A tryptophan, next to another in the same helix, marks the modelled binding site on this GCN5-related N-acetyltransferase from Shewanella. An 81-residue minibinder was mutated against it, and each variant was compared with the working design, the best one up to that point. All structures and effects on binding were computed, not measured.

Target sequence: MNEFEDLCHFRTPRLTVSSWWEHVNCGVSEVKLAQTVLETLTPGVTATLPEGWQDINHIEDALLWMNDRASESCFLVVQESSDDQVIGFVFLHELAQELEAIAQGADNASIKSELHLGYLLAENYWGKGYASELIAGLVEWAKASGEVKSFVGGVDIDNTASIMVMEKNGFTFHQSEGRNNTLFMQLELDKPSLSRSKFN

Starting binder: MTVYEEFLARKELFKIFRRVFAELLRERGGELAGMTLEERVELFNRELREFMAESGEEEILDPEATEAAARRFLEDWFREQ

Predicted starting complex, target first:
Amino acid sequence: MNEFEDLCHFRTPRLTVSSWWEHVNCGVSEVKLAQTVLETLTPGVTATLPEGWQDINHIEDALLWMNDRASESCFLVVQESSDDQVIGFVFLHELAQELEAIAQGADNASIKSELHLGYLLAENYWGKGYASELIAGLVEWAKASGEVKSFVGGVDIDNTASIMVMEKNGFTFHQSEGRNNTLFMQLELDKPSLSRSKFN
Amino acid sequence: MTVYEEFLARKELFKIFRRVFAELLRERGGELAGMTLEERVELFNRELREFMAESGEEEILDPEATEAAARRFLEDWFREQ
């Protein structure tokens, strides 16, 4: 399972990001979260999301969508900090190499995760710098945690806004499985410092 | 049982609740609107028991706590509607 679901909690100047489990375990927020999913997954938002994420038309569709995301990934909720309005979601997947190492009994603290990153924001929050702020905050959290070595994200080739957000935060193109109009971008967090003072 | 183990158990239990409840909404949502809370709880618990028996999901260690959690889930859901 995704250990990061219990660990990823951070704030930026305008955003609070926390696990969806925290929201639904309190009970009252689950209905509101499902309603928010219905409102967020508009045709404009879903046009660049994975096949099968379209046509969320009823609250039971949203409920199952949330359950699927929480089962397959570390599913995070993004709130505007001033009014606690849910404005989007983040999805983090641990890549298979991490899971294989754990299954082989490797529990060395030096083993860090490579995470597949996805995110979305409701349309009314586009063009206001929230996406860049979100990704920057996530990267800062990952660096401070010491548990993440890299992020990989798939972005629709036509989604220039997301590409620019990722590039702004240091992601570069990763030449690999860019089928179905998807480009993969990567950020390494474990690069050694070029400063020679750290080696003295 | 540690607090962390209890947290994980509730997390998995709520995934089951959501799956069962979504199906119930799809098939009988109109009936649910006309029910009292007690009727909804009784129906949900029946569907939950059938789901657990058919799916082979790991048994919940505390049936009384499970029924209490299911009641709270339904109370919260319908209060917010």

## R18L

R18L, in binder helix 1, ranked far worse than the starting design. Arg18 had lain against target Trp20, Glu30, Leu63 and Asn67, forming a salt bridge to Glu30 and a hydrogen bond to Asn67. A leucine side chain can form neither bond, which may be why the variant could not be placed reliably on the target.

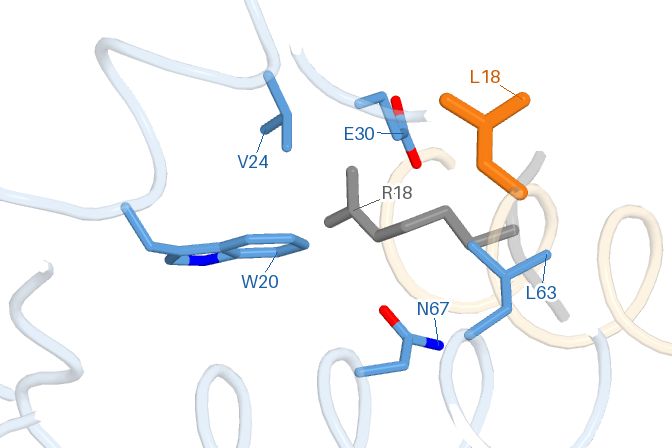
R18L overlaid on the earlier pose, with the old side chain gray, the new one orange, and target residues including Trp20, Glu30 and Asn67 blue. These views use one predicted model apiece and draw its polar contacts as dashes; the discussion ignores those that don't recur across predictions.

## A68E

Predicted affinity rose with A68E, in helix 3, and the mutation was kept. Neither alanine nor glutamate touched the target consistently, so the contacts do not explain the gain.

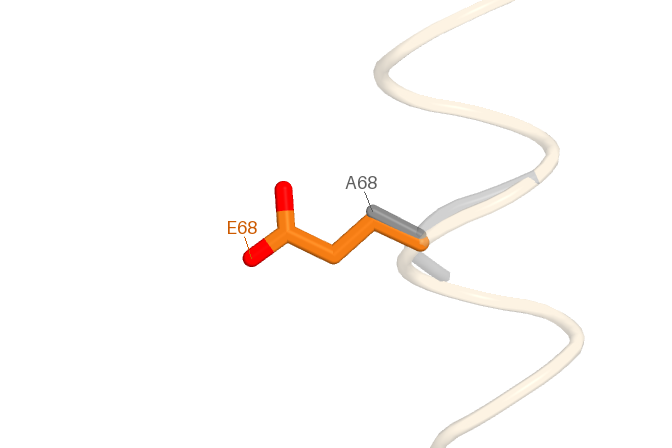
A68E, with no target residue near enough to be drawn.

## F73Y

F73Y, also in helix 3, was predicted to strengthen binding greatly and joined the working design. The ring still rested on target Glu30, and the new hydroxyl allowed a hydrogen bond to it. Binder Phe14 also gained contact with target Trp20 and Glu30, and binder Lys15 with target Asn67. Tyrosine probably suits this spot because it offers the carboxylate a donor without giving up the ring's packing.

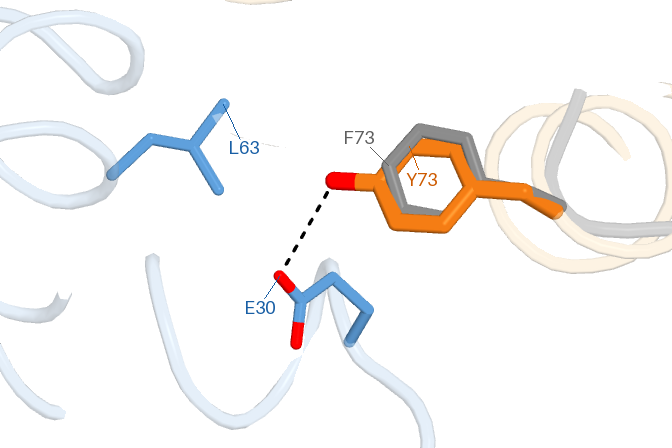
F73Y beside target Glu30 and Leu63.

## K11Q

With K11Q, in helix 1, predicted affinity fell sharply. Lys11 had formed salt bridges with target Glu5 and Asp6 while lying against Trp20 and Trp21. Glutamine only grazed Glu5 and the tryptophans, and binder Phe14 and Lys15 lost packing too. The site seems to reward both lysine's positive tip and its long hydrocarbon stem, and Lys11 stayed.

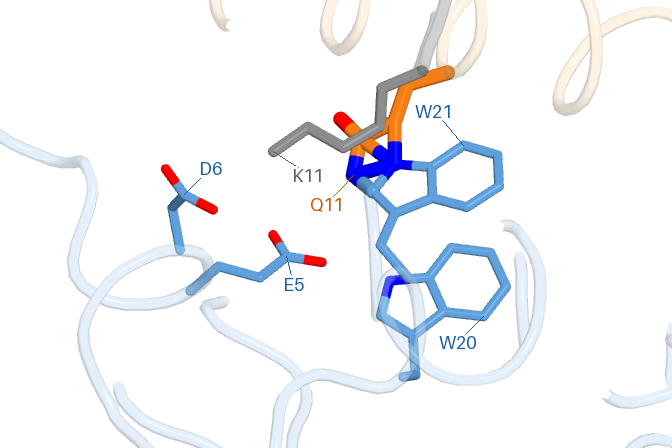
K11Q with target Glu5, Asp6, Trp20 and Trp21.

## R18N

R18N ranked worse and was dropped. Asparagine hydrogen-bonded to target Glu30 and Asn67, but lacked arginine's salt bridge and its reach to Trp20 and Met66. Binder Tyr73 also lost its hold on target Glu30. A short, neutral amide apparently replaces only part of what arginine does.

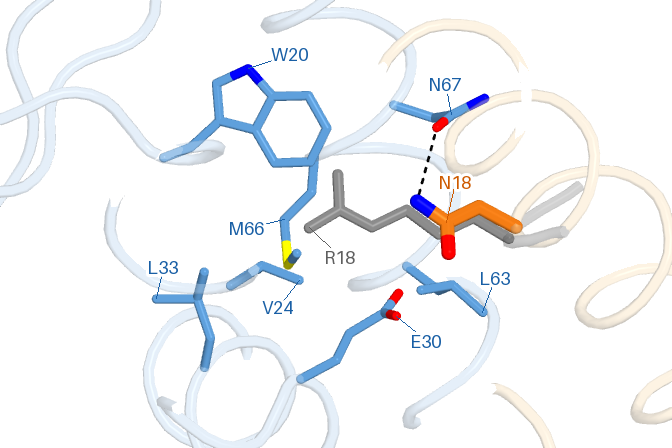
R18N among target residues including Trp20, Glu30, Met66 and Asn67.

## R26K

R26K, in helix 1, left predicted affinity essentially unchanged, and the working design retained arginine. Lysine still leaned on target Glu60 but lost the salt bridge to Asp61, while binder Arg10 gained contact with target Trp21. That salt bridge appears to contribute little.

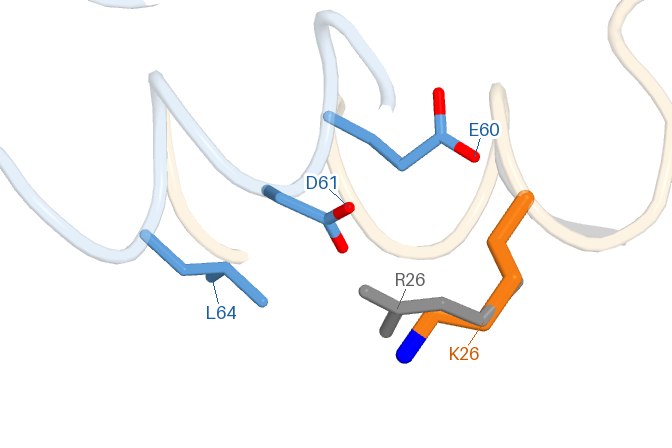
R26K near target Glu60, Asp61 and Leu64.

## L25E

L25E, in helix 1, was predicted to destabilize the complex severely and was discarded. Leu25 had rested against target Glu60, whereas the variant had no dependable pose. Repulsion between the new carboxylate and Glu60 is a plausible cause.

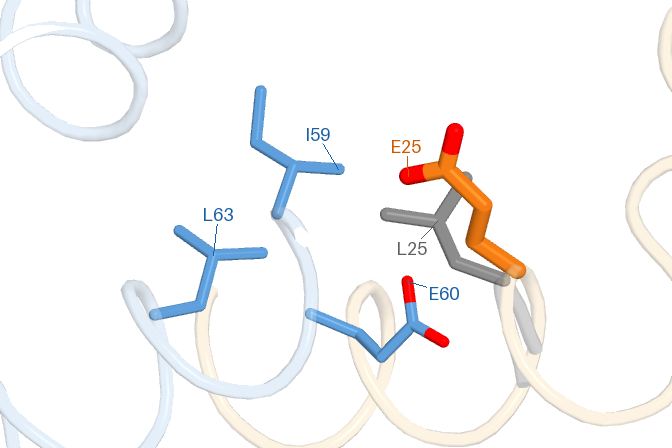
L25E overlaid on the earlier pose, with target Ile59, Glu60 and Leu63.

## F7K

Predicted affinity decreased steeply with F7K, in helix 1, so it was not kept. Phe7 had contacted target Asp6 and Trp21. Lysine stayed on Trp21 and formed salt bridges with Asp6 and Glu22, but binder Lys11 lost its own bridge to Asp6, and both it and binder Phe14 left target Trp20. The lysines may have competed for Asp6, showing how a new salt bridge can come at a neighbour's expense.

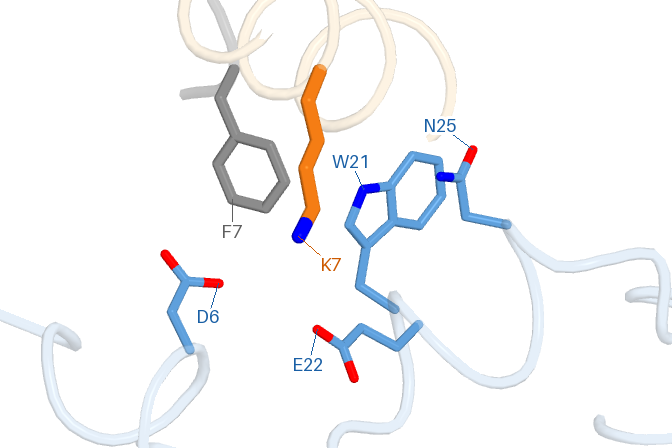
F7K with target Asp6, Trp21, Glu22 and Asn25.

## R18L on A68E/F73Y

R18L, now made in the A68E/F73Y working design, ranked far worse and was set aside. In place of arginine's bonds and broad packing, leucine made only glancing contact with target Glu30, Leu63 and Asn67. The binder shifted, and its Lys15, Ala22 and Trp77 each lost some packing. Having Tyr73 as another partner for target Glu30 evidently did not make the arginine dispensable.

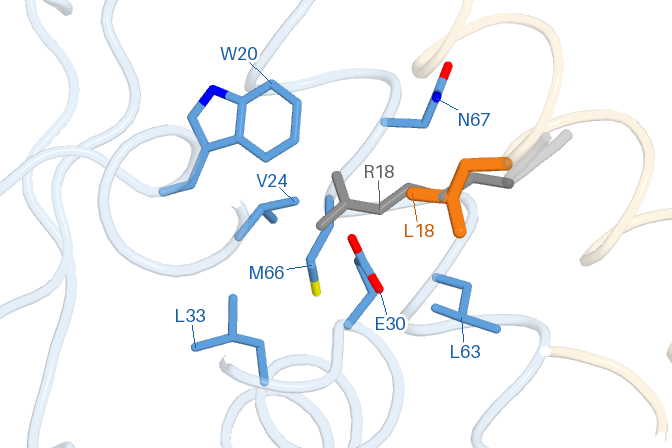
R18L among target residues including Glu30, Leu63 and Asn67.

## F7M

F7M was predicted to stabilize the complex and was carried forward. Methionine kept the contact with target Trp21 but not with Asp6, and binder Arg10 settled against Trp21 as well. Binder Leu25 and Glu80 lost their packing with target Glu60 and Ser29, respectively. A flexible, uncharged chain may fit better beside the tryptophan, though these mixed changes give no clear explanation.

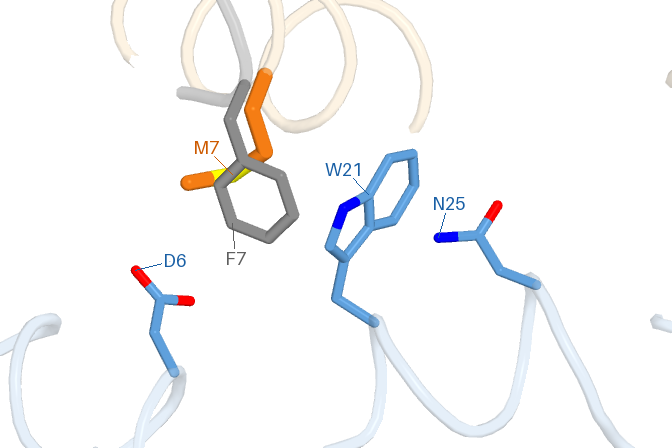
F7M beside target Asp6, Trp21 and Asn25.

## R18P

R18P was predicted to weaken binding greatly, and the working design remained A68E/F73Y/F7M. No trustworthy pose emerged. Proline cannot reproduce arginine's bonds to target Glu30 and Asn67 and, lacking a backbone NH, probably also disturbs helix 1.

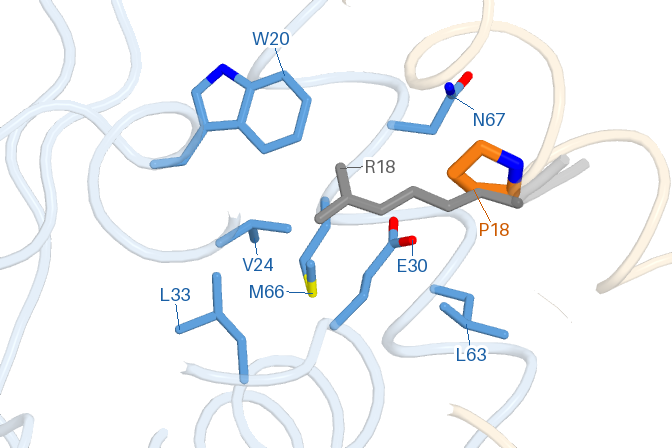
R18P with target residues including Trp20, Glu30 and Asn67.

## W77F

A large fall in predicted affinity followed W77F, in helix 3, so tryptophan stayed. Trp77 had spanned target Glu30, Val31, Ala34, Ile59 and Leu63, while phenylalanine reached only Val31 and Ile59. Binder Met7 also left target Trp21, and binder Lys15 lost a hydrogen bond to target Ser71. The smaller ring probably cannot cover this mostly hydrophobic patch.

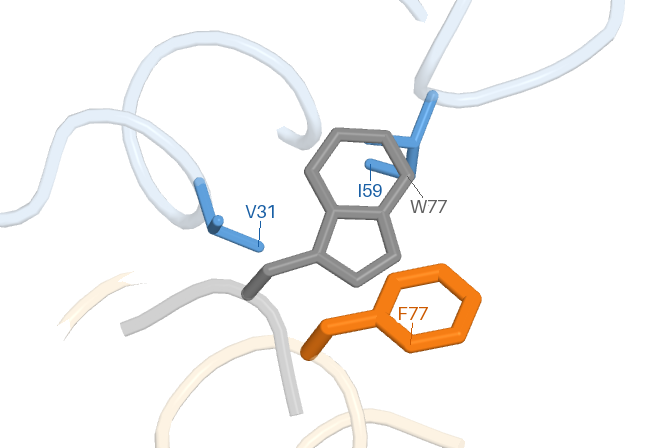
W77F, with the old binder overlaid on the new pose, beside target Val31 and Ile59.

## A22M

A22M, in helix 1, ranked far worse and was not adopted. Ala22 had nestled against target Glu60, Leu63 and Leu64, and with methionine the binder's placement became uncertain. The helices likely approach too closely here to admit a long side chain.

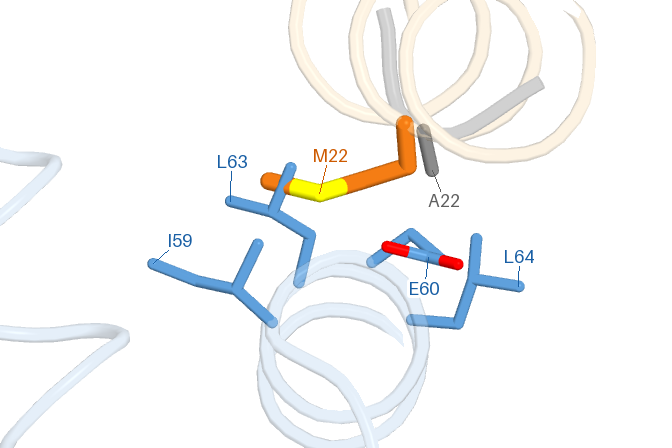
A22M overlaid on the earlier pose, with target Ile59, Glu60, Leu63 and Leu64.

## R18V

Predicted affinity decreased with R18V, and arginine was retained. Valine touched target Leu63 and Asn67 but gave up the bonds to Glu30 and Asn67. New hydrogen bonds from binder Arg10 and Arg19 to target Asn25 and Asn67, respectively, may have softened the loss. Since valine and asparagine both cost less than leucine, polarity alone does not explain the order of the substitutes.

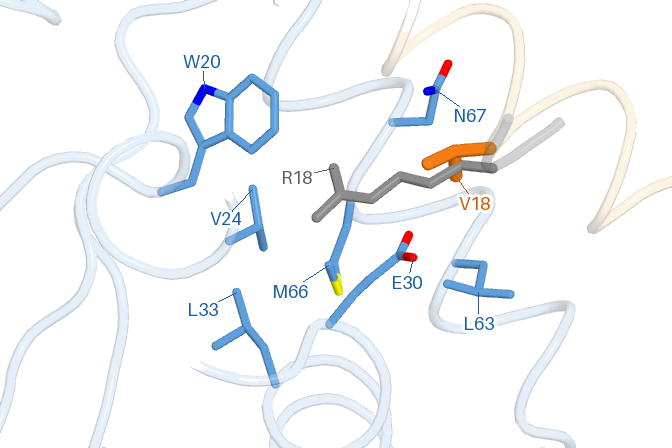
R18V among target residues including Glu30, Leu63 and Asn67.

## E80L

E80L, in the binder's C-terminal loop, was predicted to destabilize the complex strongly and was dropped. Glu80 had only brushed target Ser29, Val31 and Lys32. Leucine sat more firmly on Val31 and Lys32, but binder Phe14 came away from target Trp20, Val24 and Glu30. The gain at the edge was probably outweighed by this loss at the centre.

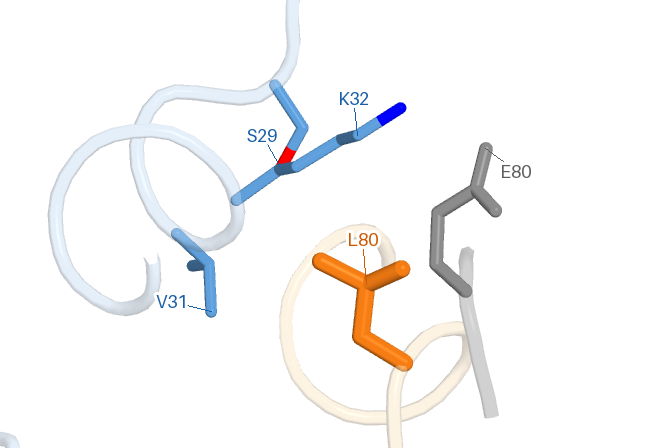
E80L near target Ser29, Val31 and Lys32.

## R10W

With R10W, in helix 1, predicted affinity fell a long way, and the working design stood. Arg10 had lain against target Trp21, which the new tryptophan hardly reached. Despite added contacts around target Glu60 and Leu63, binder Met7 lost target Trp21, and binder Phe14 lost target Trp20 and Val24. The bulky ring may have unseated its neighbours.

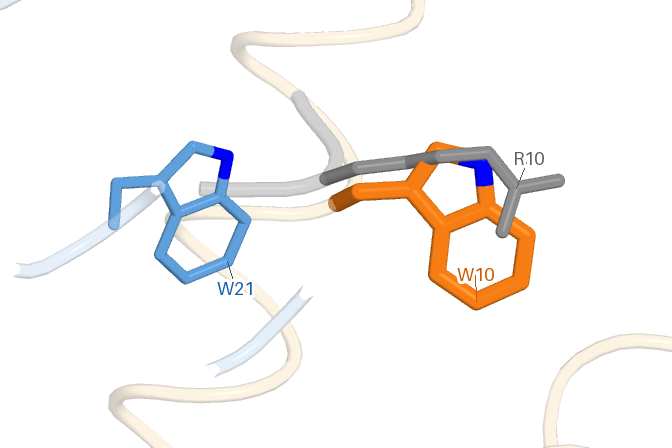
R10W beside target Trp21.

## The resulting design

The best design overall was A68E/F73Y/F7M, which ranked far better than the start and had a confidently predicted interface.

Final binder: MTVYEEMLARKELFKIFRRVFAELLRERGGELAGMTLEERVELFNRELREFMAESGEEEILDPEATEEAARRYLEDWFREQ

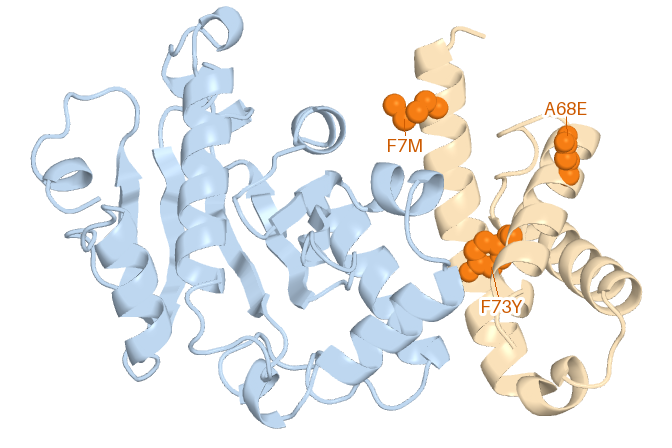
The whole final complex, with the target pale blue, the binder pale orange, and the side chains of A68E/F73Y/F7M as orange spheres.

The predictions favor a binder that surrounds target Glu30 from helices 1 and 3, with Arg18 supplying a salt bridge and Tyr73 a hydrogen bond. Around target Trp20 and Trp21, they favor a long, positive Lys11 that also reaches target Glu5 and Asp6, methionine over phenylalanine at binder position 7, and arginine over tryptophan at 10. Binder Phe14 was never mutated, but its aromatic packing repeatedly tracked the outcome. Near target Leu63, they prefer a large ring at binder position 77 and a small side chain at 22. Binder position 26 accepted either arginine or lysine, and Glu68 helped without steady contact.

The changes predicted to be worth avoiding in the binder are replacing Arg18, removing the charge at 11, putting lysine at 7 or an acid at 25, enlarging 22, shrinking 77, and adding peripheral contacts at the cost of Phe14's central packing.